# Designing a minibinder against a TonB C-terminal domain protein

The target is a TonB C-terminal domain-containing protein from Chitinophagaceae, and the sequence may represent just one domain. Its binding site combines beta strands, an extended loop and a short piece of helix.

Target sequence: MKTILIAAFNLLALTSAQAQDKVQKENLVFRMVEEPPAAGFDIIQYLSKNLQYPAEALKNQVEGKIYMSFVVNEDGSLSNIEILRGKDLGNGLPEEAIRLIKSMPKWKPGKQNGVNVRVYYSLPVTFRLN

Starting binder, a helical protein of 93 residues: MSLREEIDEGLEELDKKFDEIIEDVGDEGDKEYQKDIKKQFKENVEEAAEVKDPKERKKTFKATLRSAKAQLTDGRFEGGKEIIKLMSDFLNQ

This is the structural model for those sequences.
Amino acid sequence: MKTILIAAFNLLALTSAQAQDKVQKENLVFRMVEEPPAAGFDIIQYLSKNLQYPAEALKNQVEGKIYMSFVVNEDGSLSNIEILRGKDLGNGLPEEAIRLIKSMPKWKPGKQNGVNVRVYYSLPVTFRLN
Amino acid sequence: MSLREEIDEGLEELDKKFDEIIEDVGDEGDKEYQKDIKKQFKENVEEAAEVKDPKERKKTFKATLRSAKAQLTDGRFEGGKEIIKLMSDFLNQ
């Protein structure tokens, strides 16, 4: 993760044409870009409406946050969906967080020098019983 | 004082102010996430400082801020607004 971020950061110093060529050849994922990706919808409202509280978590009264990481691709699709923190909550919460991210509509891709690029994004998924 | 020395001195002060804000965050997961943002921001500023063209250097700093701001805002992390202001003030010096 850190190595990829450093490489993506150095690409920001390149000219537009050089940055496009390097991204295509190396399949790099940026952490920072001139225009960051965006959901294009209200994320908190989406999660609130689409969250399906796992039965095991309800039974055990488990609450908490699952911190998600994923890549917003050039076409707005999401990939490389991973859990950064909160997997130990168990009770189906990590699986539901993954399902929620996978269920999202396409995002607006990030742009670097006018070109859509792949960008890391992190997002908490909050599970509350109230 | 060289640009690099000014940036290094500023980053040391920034680190202290970041830690003050993060320490007041009650949610442990949010605290850890903000520590990750701090680390990434500092690394990116250090790399941007090596860019000799002032226009490209400023562009790189702004990209760092925009990316951090988007994630902190969308998640509504405790202390996120304060962190965003701190980063913005640092970049405007």

All effects described here are computed from predicted structures of the interface, not measured. Each design is compared with the reference, the best binder so far. Residues belong to the binder unless identified as the target's.

## Design 1: Gln71 to Met

Gln71, in helix 3, rests against target Tyr121 and hydrogen bonds to the backbone and side chain of target Ser122. Replacing it is predicted to be neutral, so the reference stays. Methionine only grazes this strand, but Thr60 gains contact with target Met32, perhaps offsetting the lost bonds.

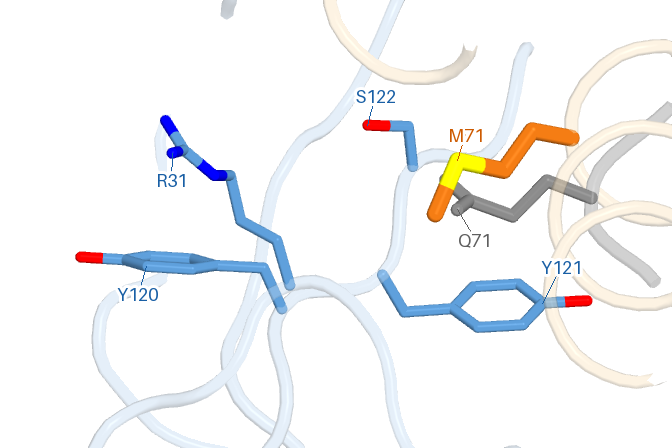
Gln71 to Met beside target Tyr121 and Ser122, with the old side chain gray, the new one orange and target residues blue. Each close-up shows one of several predicted models, with close polar atoms joined by dashes; the description keeps to bonds found in a majority of the models.

## Design 2: Gln71 to Met and Gly75 to Ser

The same Gln71 change is paired with one at Gly75, which has no steady target contact. Predicted binding is stronger, and this becomes the reference. Met71 lies against target Tyr121, and Ser75 reaches target Pro124. Since Met71 alone is neutral, serine probably makes the difference, supplying surface that glycine lacks.

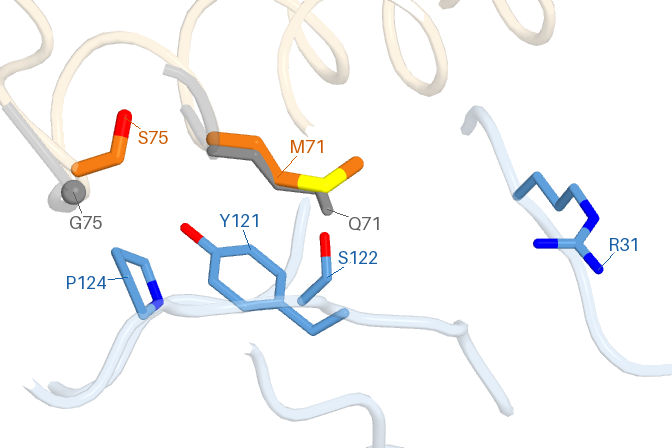
Gln71 to Met and Gly75 to Ser, with target Tyr121, Ser122 and Pro124.

## Design 3: Glu32 to Lys and Ala63 to Ser

Glu32, in helix 2, touches target Arg85, while Ala63, in helix 3, meets target Val33 and Glu34. Predicted affinity hardly moves, and neither change is kept. Both replacements hold the same contacts, suggesting that position 32 needs no negative charge and that serine is small enough for 63.

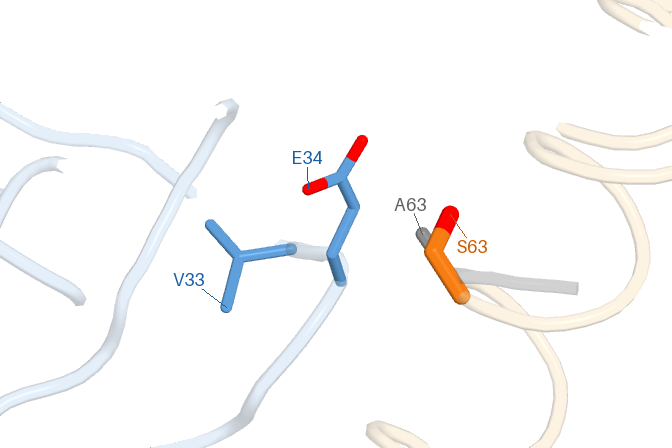
Ala63 to Ser, with target Val33 and Glu34.

## Design 4: Glu32 to Arg and Ala63 to Glu

The same positions, facing target Arg85 and the target's Val33 and Glu34, now receive larger side chains. The design underperforms badly in silico and is dropped. No reliable binding arrangement emerges. Glutamate may crowd the loop and repel target Glu34, although Arg32 could also clash with target Arg85.

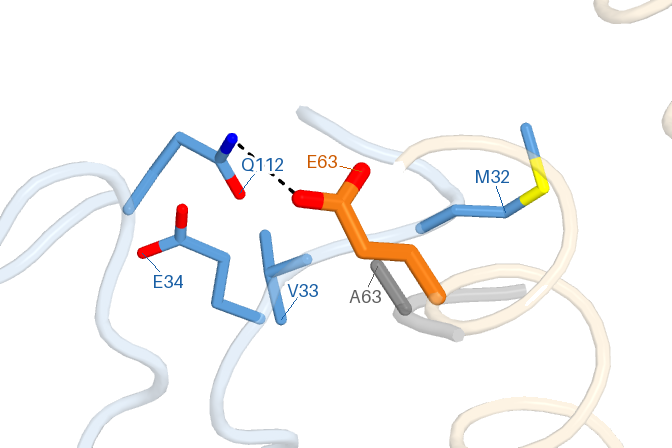
Ala63 to Glu, near target Met32, Val33 and Glu34.

## Design 5: Asp36 to Gln and Ala63 to Ile

Asp36, in helix 2, forms a salt bridge with target Arg85, and Ala63 sits against the target loop. Predicted binding is far weaker, so the reference stands. The binder cannot be placed with confidence. Glutamine removes the paired charge and isoleucine adds branched bulk; either could be responsible.

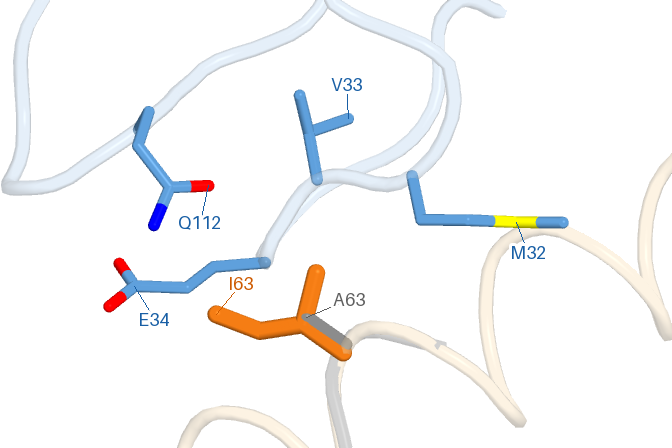
Ala63 to Ile, laid onto the earlier design's pose, near target Met32, Val33 and Glu34.

## Design 6: Gln40 to Met and Arg66 to Lys

Gln40, in helix 2, brushes target Arg31 and Met32. Arg66, in helix 3, touches target Pro36 and hydrogen bonds to the backbone of target Glu34. The pair is predicted to be neutral and is not kept. Met40 sits more closely against its partners, while Lys66 keeps only the proline contact, so the lost bond seems dispensable or compensated.

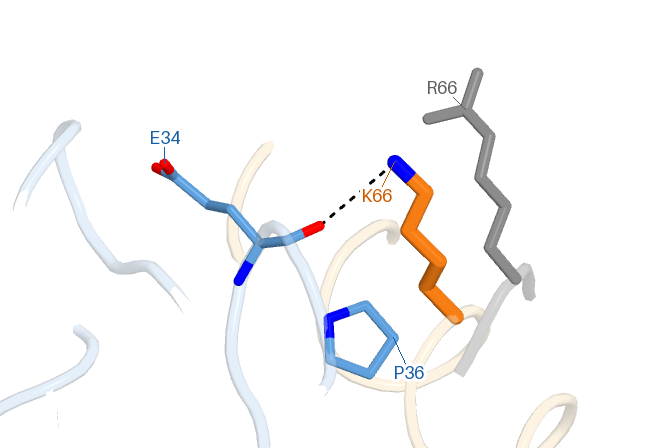
Arg66 to Lys, with target Glu34 and Pro36.

## Design 7: Glu6 to Lys and Tyr33 to His

Glu6, in helix 1, has no lasting target contact. Tyr33, in helix 2, lies against target Tyr67, Ser122 and Pro124, hydrogen bonding to the serine. Predicted affinity increases greatly, making this the reference. His33 retains the contact with target Tyr67 and a hydrogen bond to target Ser122, while Lys6 stays off the interface. The smaller ring may fit better, but the added positive charge could also contribute.

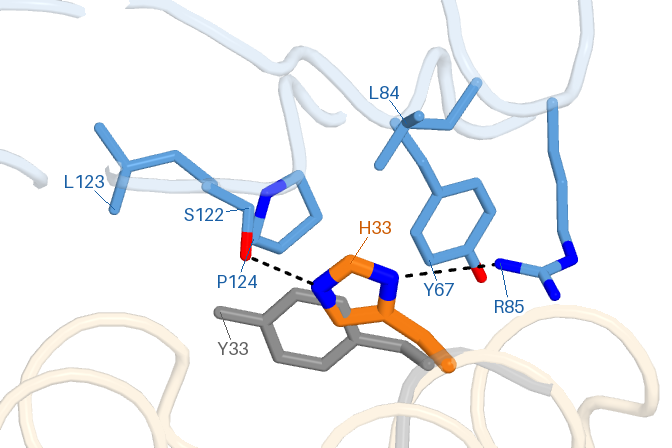
Tyr33 to His, with target Tyr67, Ser122 and Pro124.

## Design 8: Asp36 to Glu and Asp74 to Gly

Asp36 pairs with target Arg85. Asp74, in helix 3, touches target Ile43 and hydrogen bonds to target Tyr121. These changes are predicted to be strongly deleterious and are discarded. The modelled complex becomes uncertain. Glycine removes a bonding side chain and may loosen the helix, while glutamate may be too long for the salt bridge.

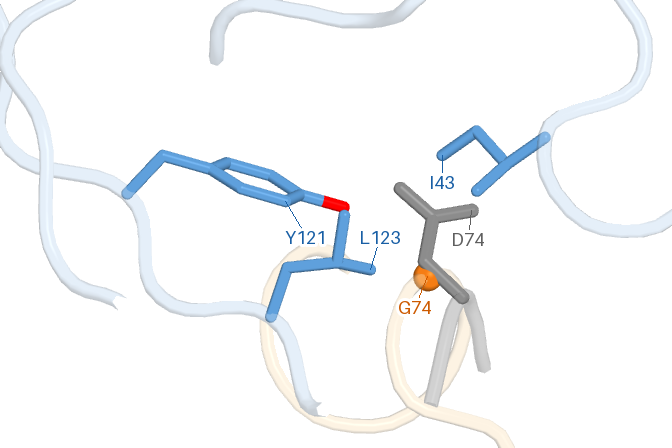
Asp74 to Gly, with target Ile43, Tyr121 and Leu123.

## Design 9: Glu47 to Leu and Arg66 to Lys

Glu47, in helix 2, has no steady partner on the target, whereas Arg66 engages target Glu34 and Pro36. Predicted binding is weaker, and the reference is retained. Leu47 gains no contact, and Lys66 again loses the backbone bond. Lysine's tolerance in design 6 casts some suspicion on leucine, but the contacts offer no clear explanation.

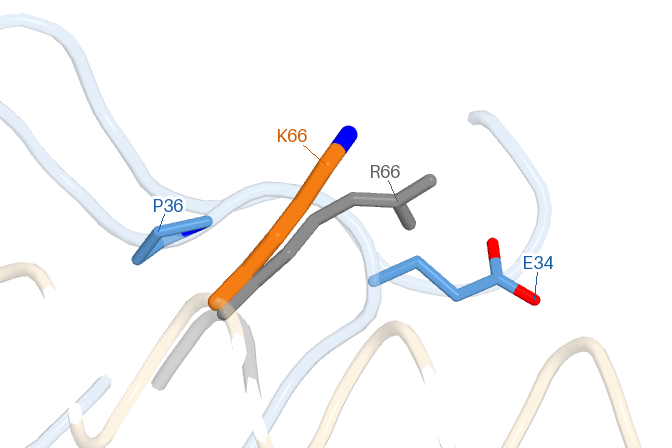
Arg66 to Lys, beside target Glu34 and Pro36.

## Design 10: Lys59 to Asn and Met71 to Lys

In helix 3, Lys59 forms a salt bridge with target Glu34, and Met71 rests on target Tyr121. Predicted affinity decreases sharply, so neither change survives. No dependable complex is found. Losing the charge pair, or placing a charge in a partly enclosed spot at 71, could account for this.

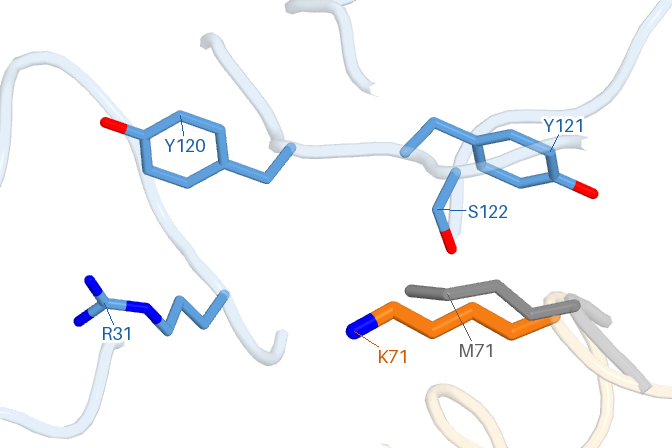
Met71 to Lys, with target Tyr120, Tyr121 and Ser122.

## Design 11: His33 to Tyr and Asn44 to Gln

His33 contacts target Tyr67 and Ser122, while Asn44, in helix 2, touches target Met32. This design falls far below the reference in silico and is set aside. Both positions keep their partners, but Tyr33 bonds to the backbone of target Ser122 instead of its side chain, and Ala70 loses its packing against target Tyr121. The larger ring may shift the binder, though Gln44 could share the blame.

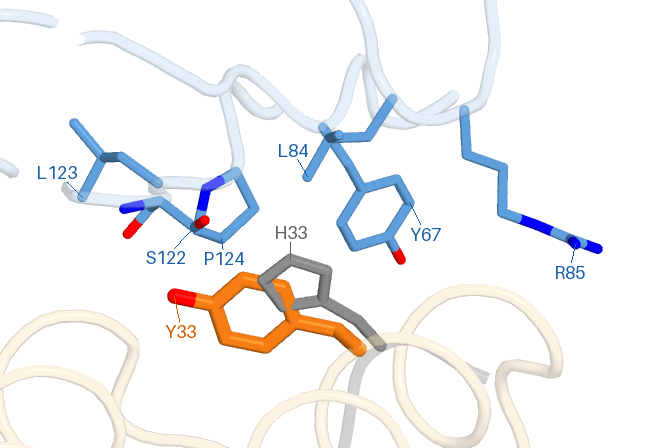
His33 to Tyr, with target Tyr67, Ser122 and Pro124.

## Design 12: His33 to Trp and Val51 to Phe

His33, against target Tyr67 and Ser122, changes alongside Val51, a loop residue without steady target contact. Predicted binding is much weaker, and the reference stays. Trp33 still bonds to target Ser122 and Phe51 finds no partner, but Ala70 again loses its packing with target Tyr121. The repetition suggests that large rings fit poorly at 33, although neither design tests that alone.

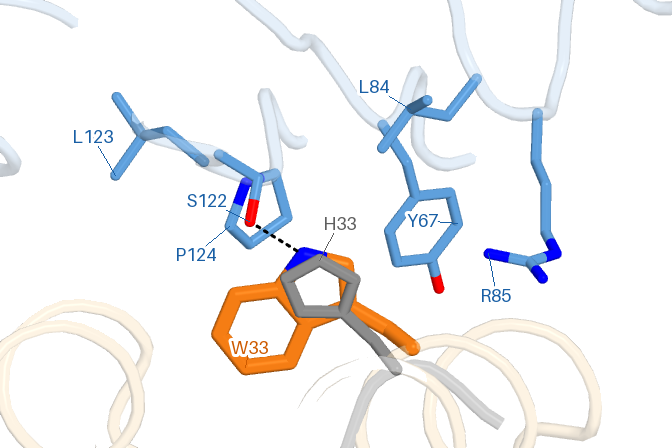
His33 to Trp, with target Tyr67, Ser122 and Pro124.

## Design 13: Thr64 to Ala

Thr64, in helix 3, presses against target Met32. The design substantially outperforms the reference in silico and replaces it. Alanine only skims the methionine, but Glu47 now touches it, Asn44 hydrogen bonds to the backbone of target Arg31, and Phe77 meets target Tyr67. Removing a branched side chain probably lets the surfaces settle together, and alanine also suits a helix better.

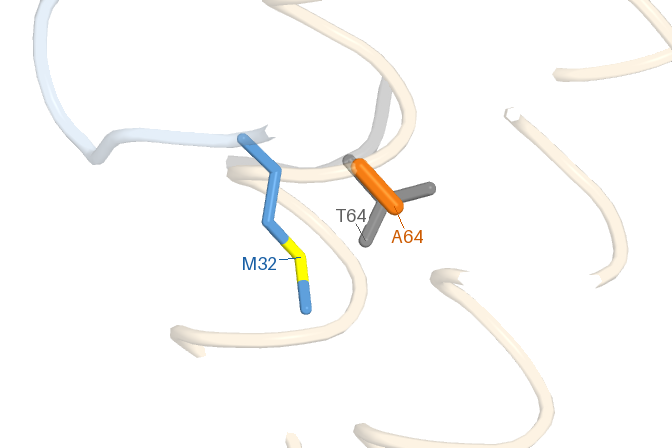
Thr64 to Ala, with target Met32.

## Design 14: Gln40 to Met

Gln40 now lies along target Arg31. Predicted affinity is about the same, so glutamine stays. Methionine makes the same contact, suggesting that a long side chain serves here with or without an amide.

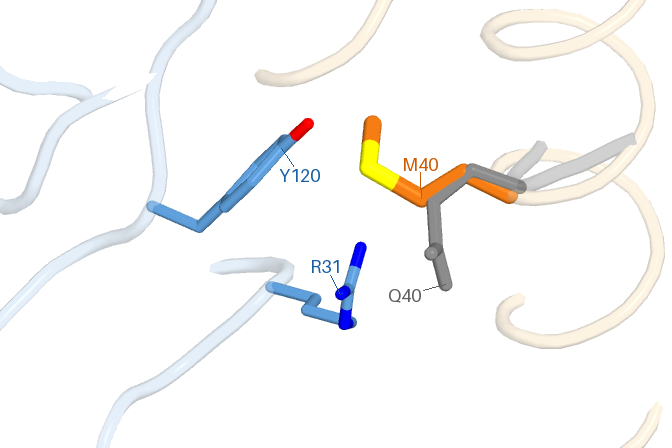
Gln40 to Met, with target Arg31 and Tyr120.

## Design 15: Val45 to Met

Val45, in helix 2, makes no steady contact with the target. The change is predicted to be highly deleterious and is rejected. Methionine makes none either, so the interface contacts do not explain the loss; it may disturb the binder's own packing.

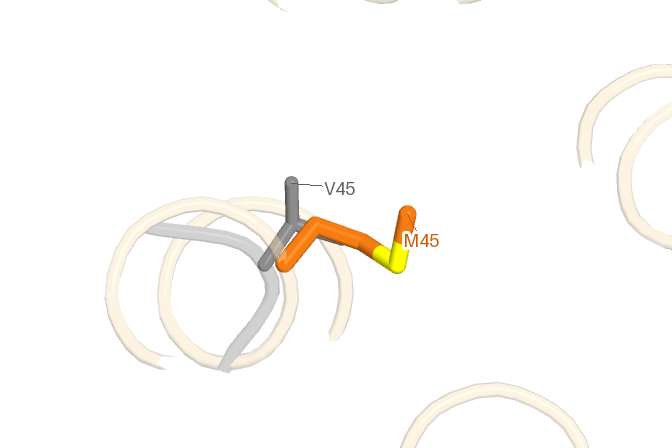
Val45 to Met, with no target residue close enough to be drawn.

## Design 16: Arg66 to Ile

Arg66 bonds to the backbone of target Glu34 and leans on target Pro36. Predicted binding is essentially unchanged, and arginine remains. Isoleucine keeps only the proline contact, implying that nonpolar packing is enough here.

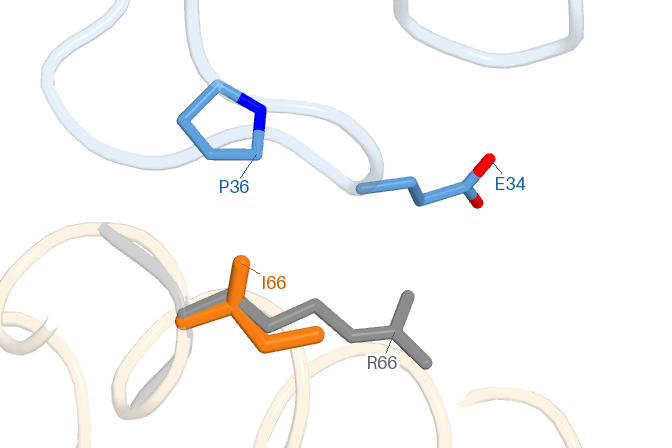
Arg66 to Ile, with target Glu34 and Pro36.

## Design 17: Asp30 to Pro

Asp30, early in helix 2, forms a salt bridge with target Lys65 and hydrogen bonds to target Tyr67 through both backbone and side chain. Predicted affinity decreases steeply, so aspartate stays. Proline, lacking a charge and a backbone NH, merely touches the lysine. Asp27, His33 and Asn44 also lose hydrogen bonds to the target, and a new salt bridge from Glu32 to target Arg85 does not compensate. Asp30 probably anchors a wider polar network.

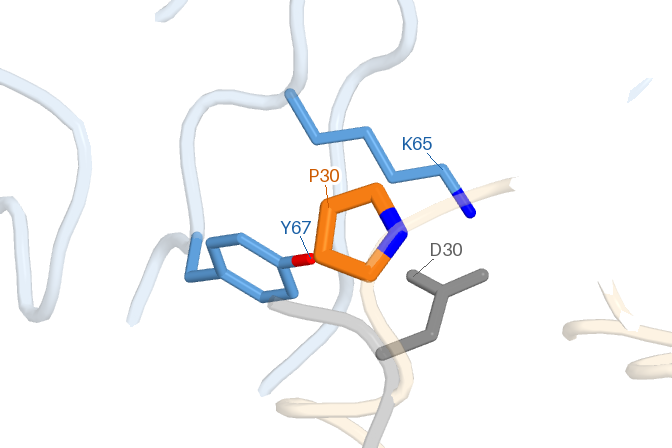
Asp30 to Pro, with target Lys65 and Tyr67.

## Design 18: Val51 to Ile and Ile83 to Val

Neither Val51, in its loop, nor Ile83, in helix 4, steadily touches the target. The pair is predicted to be neutral and is not adopted. Both replacements stay off the interface and are probably too conservative to disturb the fold.

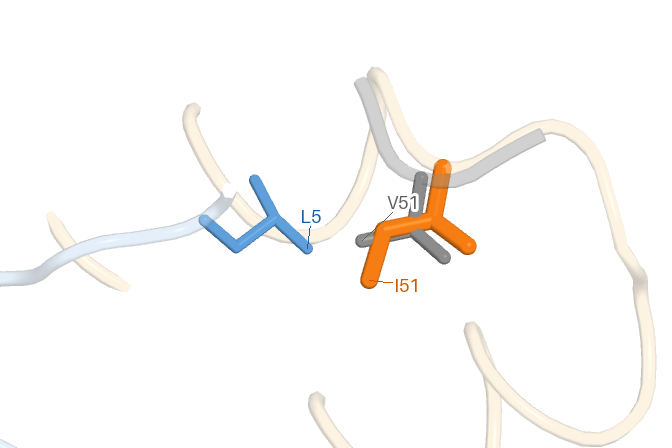
Val51 to Ile, with target Leu5.

## What the predictions favor

Design 13 is the best overall, carrying Glu6 to Lys, Tyr33 to His, Thr64 to Ala, Gln71 to Met and Gly75 to Ser. Its modelled interface is confident, and its predicted binding is far stronger than the starting binder's.

Final sequence: MSLREKIDEGLEELDKKFDEIIEDVGDEGDKEHQKDIKKQFKENVEEAAEVKDPKERKKTFKAALRSAKAMLTDSRFEGGKEIIKLMSDFLNQ

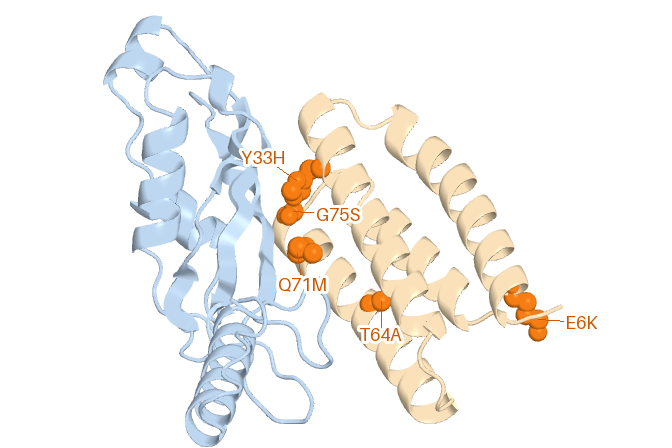
The final complex, with the target pale blue, the binder pale orange and side chains that differ from the start as orange spheres.

Along the target's strands, the predictions favor polar anchors: Asp30 for target Lys65 and Tyr67, a compact His33 for target Ser122, Asp36 for target Arg85, and Asp74 for target Tyr121. Uncharged Met71 and small Ser75 cover target Tyr121 and Pro124, with Phe77 alongside. Among these, only the importance of Asp30 is shown by a lone change.

Against the target loop from Arg31 to Pro36, they favor small side chains, alanine at 64 and alanine or serine at 63, with Asn44 and Ser67 bonding to the target backbone. Positions 40 and 66 accept either polar or nonpolar packing. The predictions argue against proline at 30 and methionine at 45 and, less conclusively, against large rings at 33, bulk at 63, charge at 71 and disturbing the aspartates at 36 and 74.